Student: The target is a RidA family protein from Chloroflexota, and its site is mostly helical, with a few loop residues. The binder is an antibody Fv.

Target: MNPPRHALFVGLVFNEQDEPAEVVYIGAVPHYVILDDGFRRHVEAETVDRQVLELLRQQILANRELVTQGMLSMLGKDDLFTKAMIDASVQNIDRHVDVLFEQGLPEDTRTWLGMLGFKVVVNVHGEVVRLDAPGQEDWGGE

Starting binder: VH: EVQLVESGGNLVQPGGSLRLSCEVSGFTLSKSILSWVRQAPGQGLEWLSIIYPNGYTSYAESVKDRFTISRPDSKNTLYLQMNSLRAEDTGTYFCARISFRYLFGMDVWGQGTTVTVSS VL: DIQMTQSPSSLSASVGDRVTITCQASQDIGYSLNWYQQKPGKAPKLLIYGASKLFTGVSSKFSGSGSGTHFTLTISSLQPEDIATYYCQQFLGYSSSFGGGTKVEIK

Folding the sequences together gives this model.
Amino acid sequence: MNPPRHALFVGLVFNEQDEPAEVVYIGAVPHYVILDDGFRRHVEAETVDRQVLELLRQQILANRELVTQGMLSMLGKDDLFTKAMIDASVQNIDRHVDVLFEQGLPEDTRTWLGMLGFKVVVNVHGEVVRLDAPGQEDWGGE
Amino acid sequence: EVQLVESGGNLVQPGGSLRLSCEVSGFTLSKSILSWVRQAPGQGLEWLSIIYPNGYTSYAESVKDRFTISRPDSKNTLYLQMNSLRAEDTGTYFCARISFRYLFGMDVWGQGTTVTVSS
Amino acid sequence: DIQMTQSPSSLSASVGDRVTITCQASQDIGYSLNWYQQKPGKAPKLLIYGASKLFTGVSSKFSGSGSGTHFTLTISSLQPEDIATYYCQQFLGYSSSFGGGTKVEIK
């Protein structure tokens, strides 16, 4: 049996009306439930999560040291998400991504990101239209 | 320019209430981490409370049942509601911004407002 | 609550002396420690963040070191403008606390 896949950003995904997306499993596959005028649209979580990871990779390359140090200071060392950000390069990120989907993000990590303003905004088609990052007001080049 | 200005400090009797204000400018209040810190006369700094962008709040044990931090969405103002005031609450009250870039250091401070609780 | 213990509570040194202030945490806080300078009648100013990183515009005569539970702030050559009270502050998790402060004077 394959290990179950995880939705990486549980509690951090919202529609364009700022309504939260729940996660449900269809079989072993997690889906974000995007509300569309009351209709429940199911989007495979990996589709959204890969878009977020690509956007983060671009921002990490621009602000790598700050993001890494901030997360290590608050969450402790050896967090898989933080390690992926530390080791980020275009060619190595795919290997870390598979481990992330197998293990998921710790609940404390997701809670911490949400408290600091991390937010993923998706449209009804499951496209990421905005990513709010922690400390966005403090960063240059945004 | 980034600026924090406290107001509302006053003389108040024990058991009374007071609301402090911190007017912010030069940054987005709702996306920021804000804090209240006080200093009794001749004493050290005491952290009181933090409010996070998602609205989560945290309090020092000494004040958690008496003080409430808030930031109404329609204003550029952080508040500290202080109830059941005691003589040991006397001091200068600062608001400060906590910065993710500076690893949660308080990078901007107001000048403080003075609260006196006279028994 | 994480308790921060600073020592000494005060010190007096000559112009040009190297000054070291220590801060101890009641539990492991990693590198989640900041240092502040406060002159009389003024708000505190951030000096060092993340245990060892120099805040923008701060003189390189200030340095910080340590991790876990033991931290130091060093002033490499004390000058009259460095007369102040210095505070450490931990920020582990969602709350914070300050050390008791160290008053630095010129003798």

Tutor: Every structure and outcome here is computed rather than measured. Numbering is sequential along each chain; HC and LC mark the binder's heavy and light chains, and unprefixed residues are the target's. Initially, HC CDR2 covers M115 and L116, while HC CDR3 reaches M74, W112 and D138.

Student: HC F27 grazes E137, and LC S32 hydrogen-bonds to the S73 backbone. How do HC F27L and LC S32T together alter the interaction?

Tutor: They leave the predicted interaction about the same, so the starting design stays. HC L27 has no stable contact, and LC T32 rests against S73, suggesting that the hydrogen bond is dispensable.

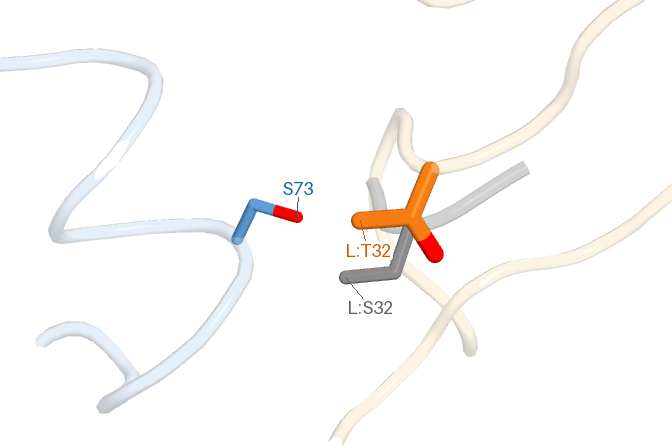
LC S32T beside S73, with the old side chain gray, the new one orange and the target blue. The close-ups each come from a single predicted structure, whose polar contacts are dashed; the description keeps to bonds found in a majority of the models.

Student: HC Y52 lies against M115 and L116. Does HC Y52L leave affinity intact?

Tutor: No, predicted affinity drops. No reliable pose emerges, so the new contacts are unknown. Perhaps leucine cannot cover this nonpolar patch as a broad aromatic ring does.

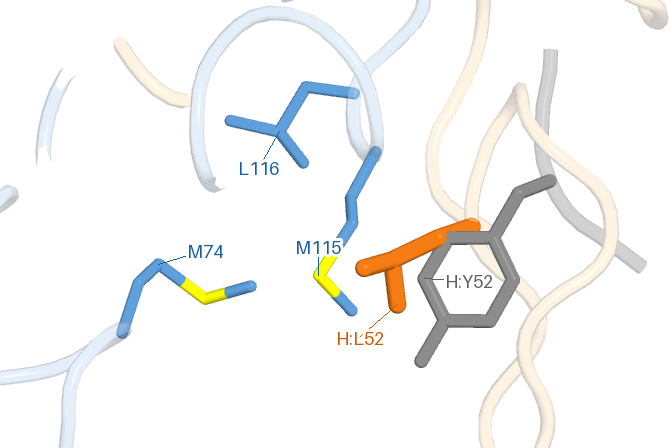
HC Y52L with target M74, M115 and L116.

Student: In CDR1, HC K31 brushes E137, and HC L34 has no lasting contact. Are HC K31R and HC L34M a help, a hindrance, or neither?

Tutor: A predicted help, and this variant becomes the running best. HC R31 packs against D132, forms a salt bridge with it and hydrogen-bonds to Q136, while HC M34 stays off the target. Arginine's ability to engage several polar partners may explain the gain, though neither substitution is tested alone.

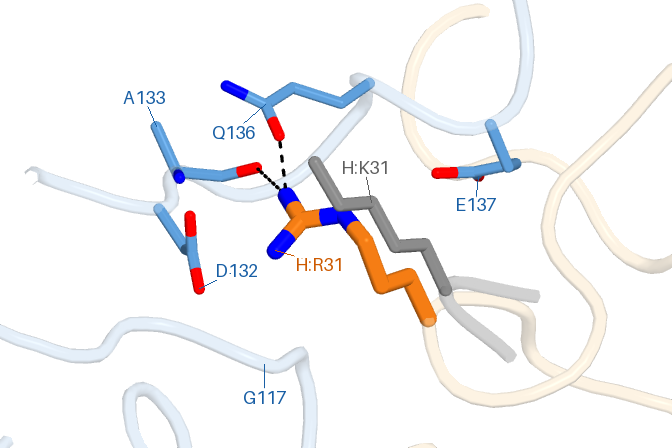
HC K31R with target D132, Q136 and E137.

Student: HC F100, in CDR3, now touches L66, G70, W112, L116 and P134. Would HC F100V be expected to raise or lower binding?

Tutor: Lower it, most likely. HC V100 reaches only G135, and the binder shifts. Valine is hydrophobic too, but probably too short to span this broad surface.

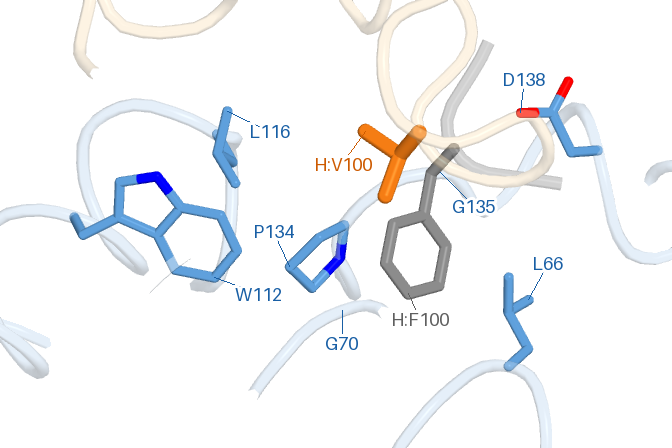
HC F100V with target L66, W112, L116, P134 and G135.

Student: LC G93, in CDR3, shares a backbone hydrogen bond with S73. Will LC G93P let the binder engage more strongly?

Tutor: No, about as strongly in the prediction, so it is not kept. Proline has no backbone NH to donate and leans on W112 instead. That packing may offset the lost bond.

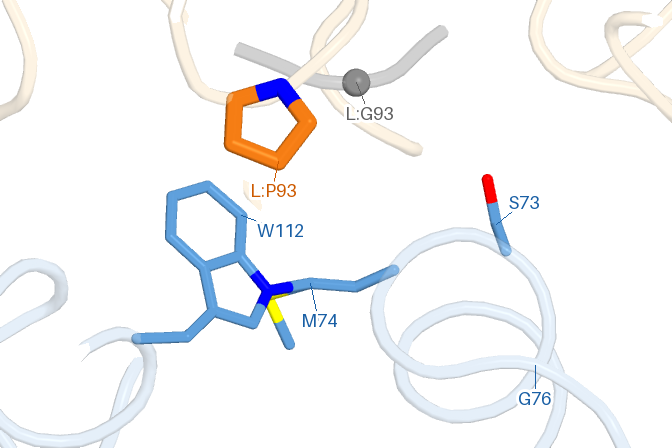
LC G93P with target S73, M74 and W112.

Student: HC F27 skims E137, and LC S32 now only just reaches S73. What do HC F27I and LC S32D do to the interaction?

Tutor: The modelled interaction is diminished. HC I27 still skims E137, LC D32 finds no steady partner, and the pose moves, taking HC F100 off L66 and L116. An unpaired charge near the interface may be costly, but the two effects cannot be separated.

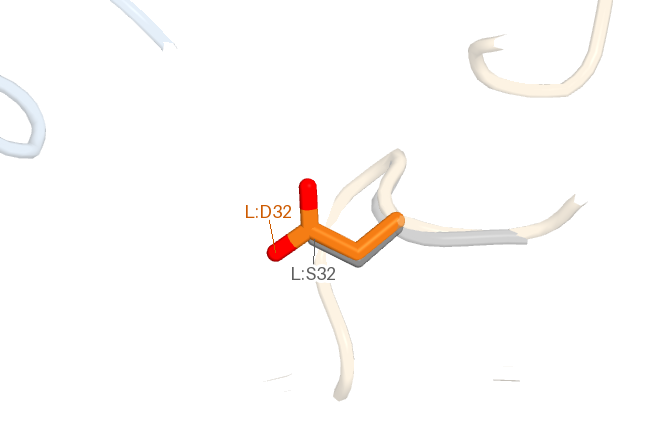
LC S32D, with the old binder laid onto the new pose.

Student: HC R31 engages D132 and Q136, and HC R101 rests on D138. Does affinity survive HC R31H with HC R101E?

Tutor: No, predicted affinity falls sharply, with no trustworthy pose. Both arginines face acidic residues, so plausibly the mostly neutral histidine gives up a salt bridge while glutamate repels D138.

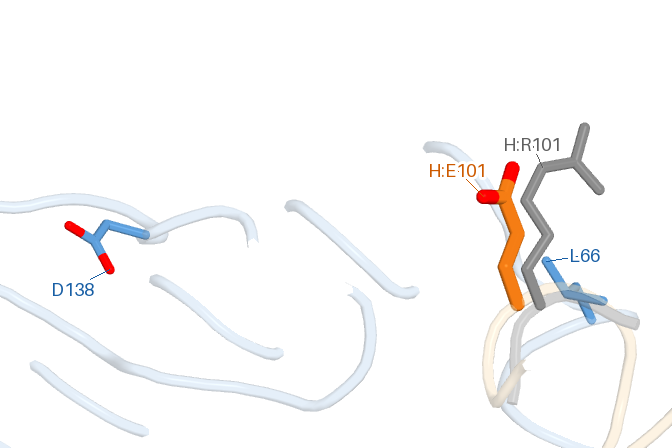
HC R101E with target L66 and D138.

Student: HC P53 sits against L116 and G117, and LC G93 bonds to the S73 backbone. What is your verdict on HC P53V with LC G93R?

Tutor: A help to predicted binding, and both join the running best. HC V53 keeps proline's contacts and adds a backbone hydrogen bond with M115, plausibly because valine has a free NH. LC R93 lies against W112. Either substitution, or both, could be responsible.

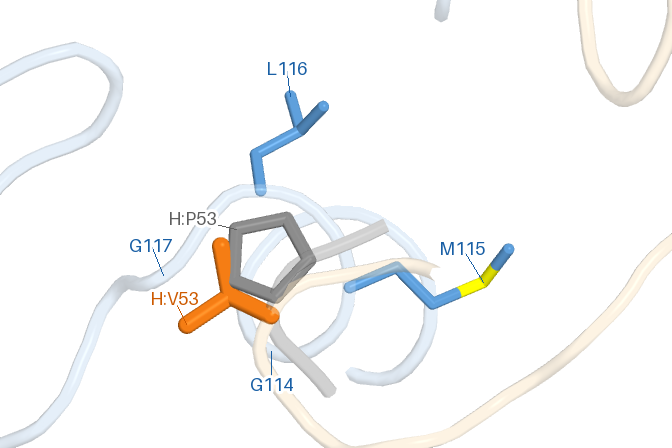
HC P53V with target M115, L116 and G117.

Student: HC Y52 contacts M115, and LC L92 grazes S73. Should HC Y52F with LC L92Y raise or lower binding?

Tutor: Neither; computed binding is about unchanged, and the running best stands. The pose shifts, but HC F52 still covers M115, while LC Y92 makes no consistent contact. The HC Y52 hydroxyl seems unnecessary here.

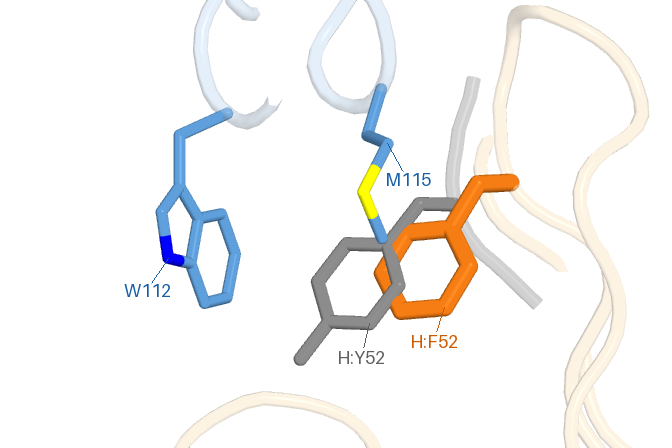
HC Y52F with target W112 and M115.

Student: LC S32 now hydrogen-bonds to S73, which LC L92 brushes. Will LC S32N and LC L92W make the binder hold more strongly?

Tutor: No, it is expected to hold about as strongly, so neither is kept. LC N32 hydrogen-bonds to S73 and packs against it, while LC W92 only brushes it. The extra bulk apparently finds little to cover.

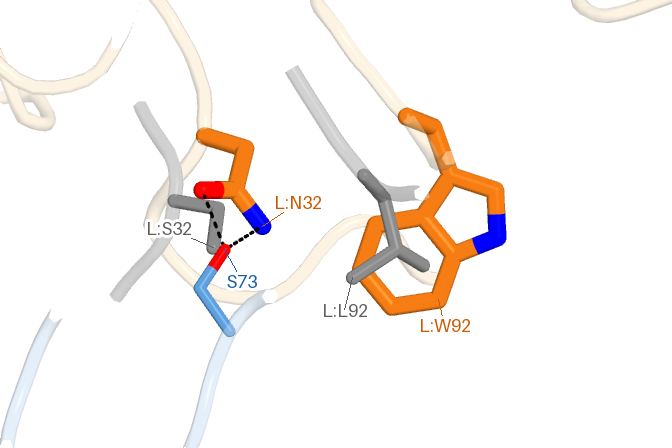
LC S32N and LC L92W with target S73.

Student: HC F104, in CDR3, presses on M74 and L116. How does HC F104L alter the interaction?

Tutor: The predicted interaction is enhanced, making this the running best. HC L104 meets M74 and W112. As the binder resettles, HC N54 gains a hydrogen bond to the G114 backbone and HC F100 reaches M74, though LC S32 loses its bond to S73. A smaller hydrophobic side chain may let the neighbouring loops seat better.

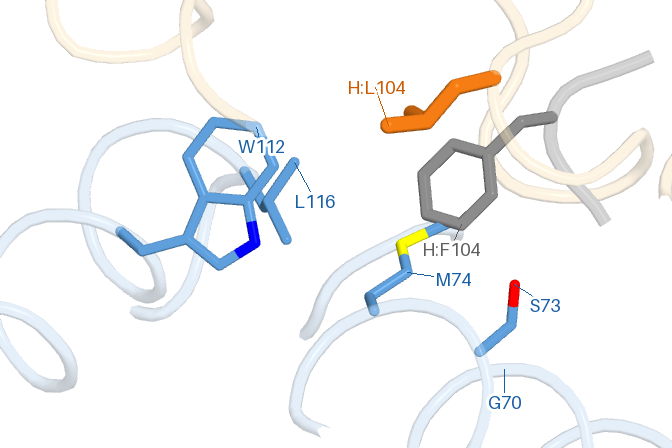
HC F104L with target M74, W112 and L116.

Student: HC Y52 now covers W112 and M115. LC R93 touches W112, bonds to the M74 backbone and forms a salt bridge with D108. Do HC Y52I and LC R93Y leave affinity intact?

Tutor: No, computed affinity drops steeply, and the binder cannot be placed with confidence. Isoleucine lacks the ring and tyrosine lacks the charge that pairs with D108, so both losses may contribute.

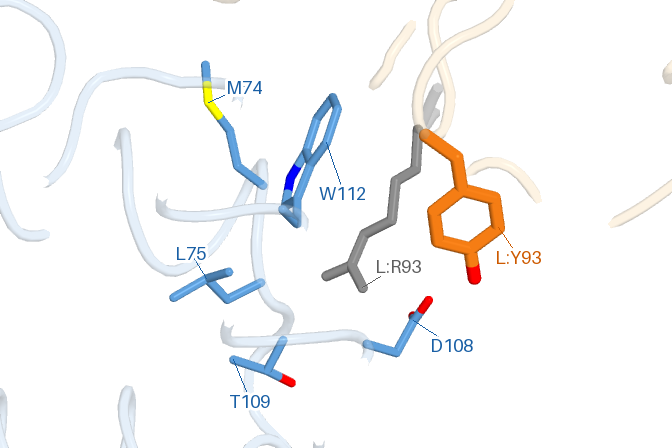
LC R93Y, laid onto the earlier design's pose, with target M74, D108 and W112.

Student: HC Y52 contacts W112 and M115, and HC L104 contacts M74 and W112. Is HC Y52H with HC L104G a help, a hindrance, or neither?

Tutor: A large hindrance, by prediction. HC H52 retains only M115, and HC G104 scarcely reaches M74. LC R93 also loses its bond to M74. Stripping nonpolar surface from around W112 probably costs more than the new light-chain contacts elsewhere repay.

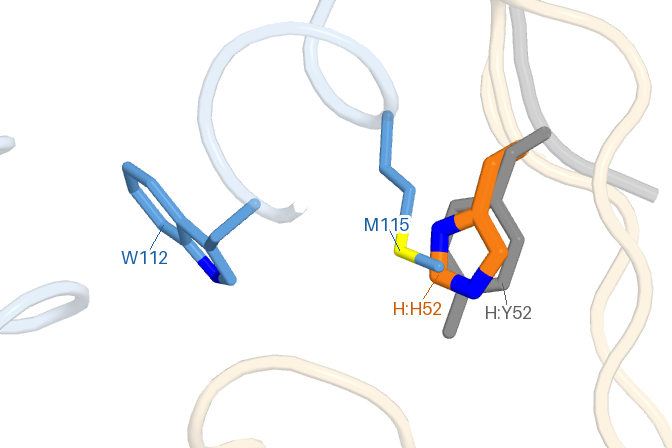
HC Y52H with target W112 and M115.

Student: HC N54 bonds to the G114 backbone and nestles against G114 and M115, while HC Y52 covers W112 and M115. Would HC Y52F with HC N54R raise or lower binding?

Tutor: Lower it, according to the prediction. HC F52 keeps both contacts. HC R54 touches F14 and G114 without the hydrogen bond, and LC R93 loses its bond to M74. Since HC Y52F is tolerated in an earlier pairing, HC N54R is the likelier cause.

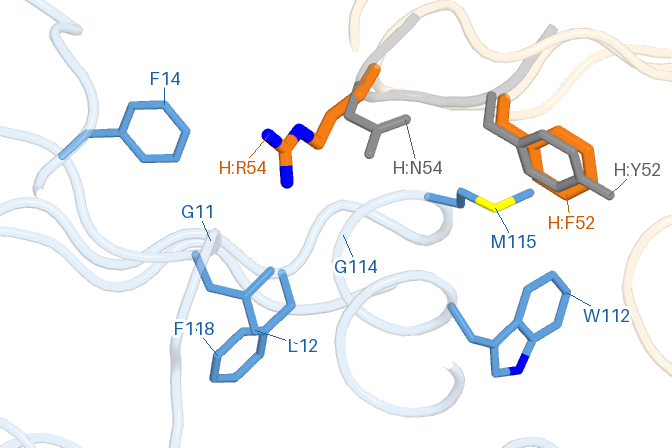
HC N54R and HC Y52F with target F14, W112, G114 and M115.

Student: Starting again from HC N54, with its G114 bond and M115 contact, will HC N54H engage the target more strongly?

Tutor: No, far less strongly, as modelled. HC H54 rests on G117, losing both G114 and M115. This single substitution suggests that asparagine's compact amide fits the target backbone in a way a ring cannot.

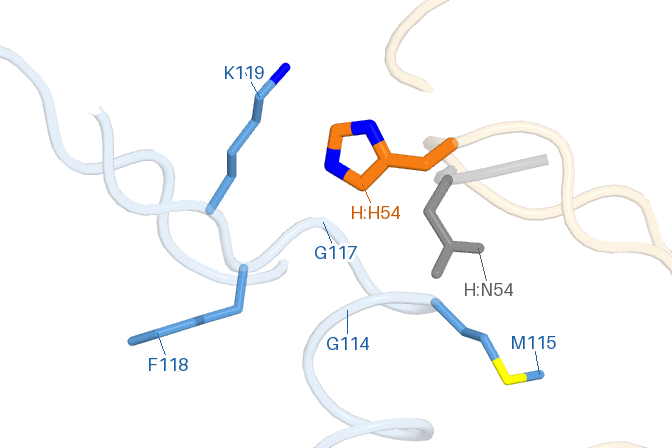
HC N54H with target G114, M115 and G117.

Student: HC I33, in CDR1, leans on L116. How does HC I33P alter the interaction?

Tutor: The predicted interaction is diminished. HC P33 makes no stable contact. Proline probably lacks the reach to L116 and may also constrain the backbone.

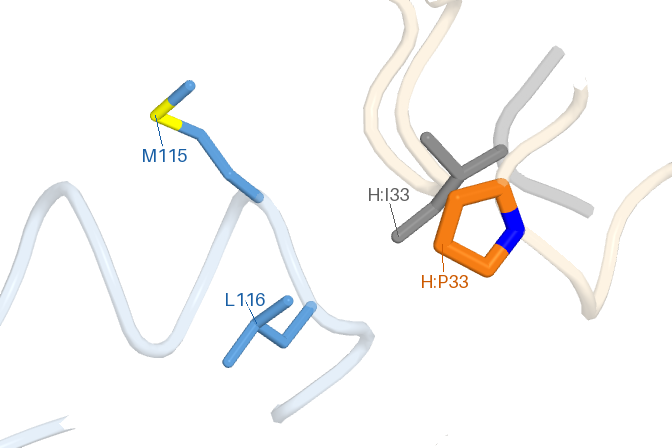
HC I33P with target M115 and L116.

Student: Which design is best overall?

Tutor: The one carrying HC K31R, HC L34M, HC P53V, HC F104L and LC G93R. Its predicted binding is far better than the starting design's, though confidence in its interface is moderate.

Final binder: VH: EVQLVESGGNLVQPGGSLRLSCEVSGFTLSRSIMSWVRQAPGQGLEWLSIIYVNGYTSYAESVKDRFTISRPDSKNTLYLQMNSLRAEDTGTYFCARISFRYLLGMDVWGQGTTVTVSS VL: DIQMTQSPSSLSASVGDRVTITCQASQDIGYSLNWYQQKPGKAPKLLIYGASKLFTGVSSKFSGSGSGTHFTLTISSLQPEDIATYYCQQFLRYSSSFGGGTKVEIK

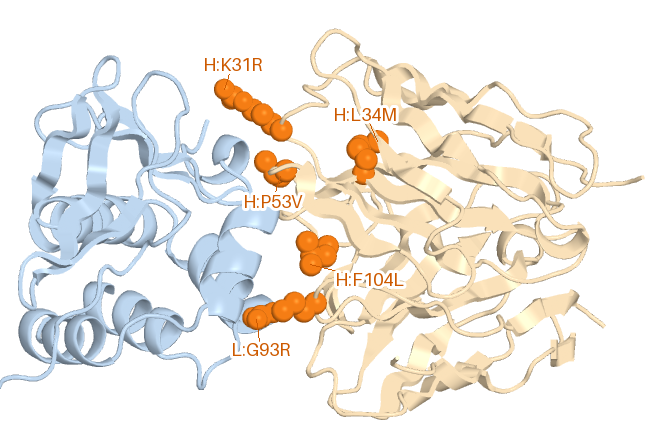
The final complex, with the target pale blue, the binder pale orange and side chains that differ from the start as orange spheres.

Student: What does this target want from a binder?

Tutor: The predictions favor well-fitted nonpolar cover over M74, W112, M115 and L116: aromatic rings at HC 52 and HC 100, isoleucine at HC 33, and leucine rather than phenylalanine at HC 104. HC Y56, HC L103 and LC Y94 add to that cover, though they are untested.

Around it, they favor hydrogen bonds to the target backbone from HC V53 and HC N54, and positive charge near acidic residues, with LC R93 at D108 and HC R101 beside D138. HC R31 may belong here too, but its D132 salt bridge is not among the final contacts, and the evidence for all these arginines comes from paired substitutions.

They disfavor aliphatic replacements at HC 52 or HC 100, larger residues at HC 54 and proline at HC 33. Less certainly, they disfavor glycine at HC 104 and acidic residues at HC 101 or LC 32. Extra bulk at LC 92 shows no predicted benefit.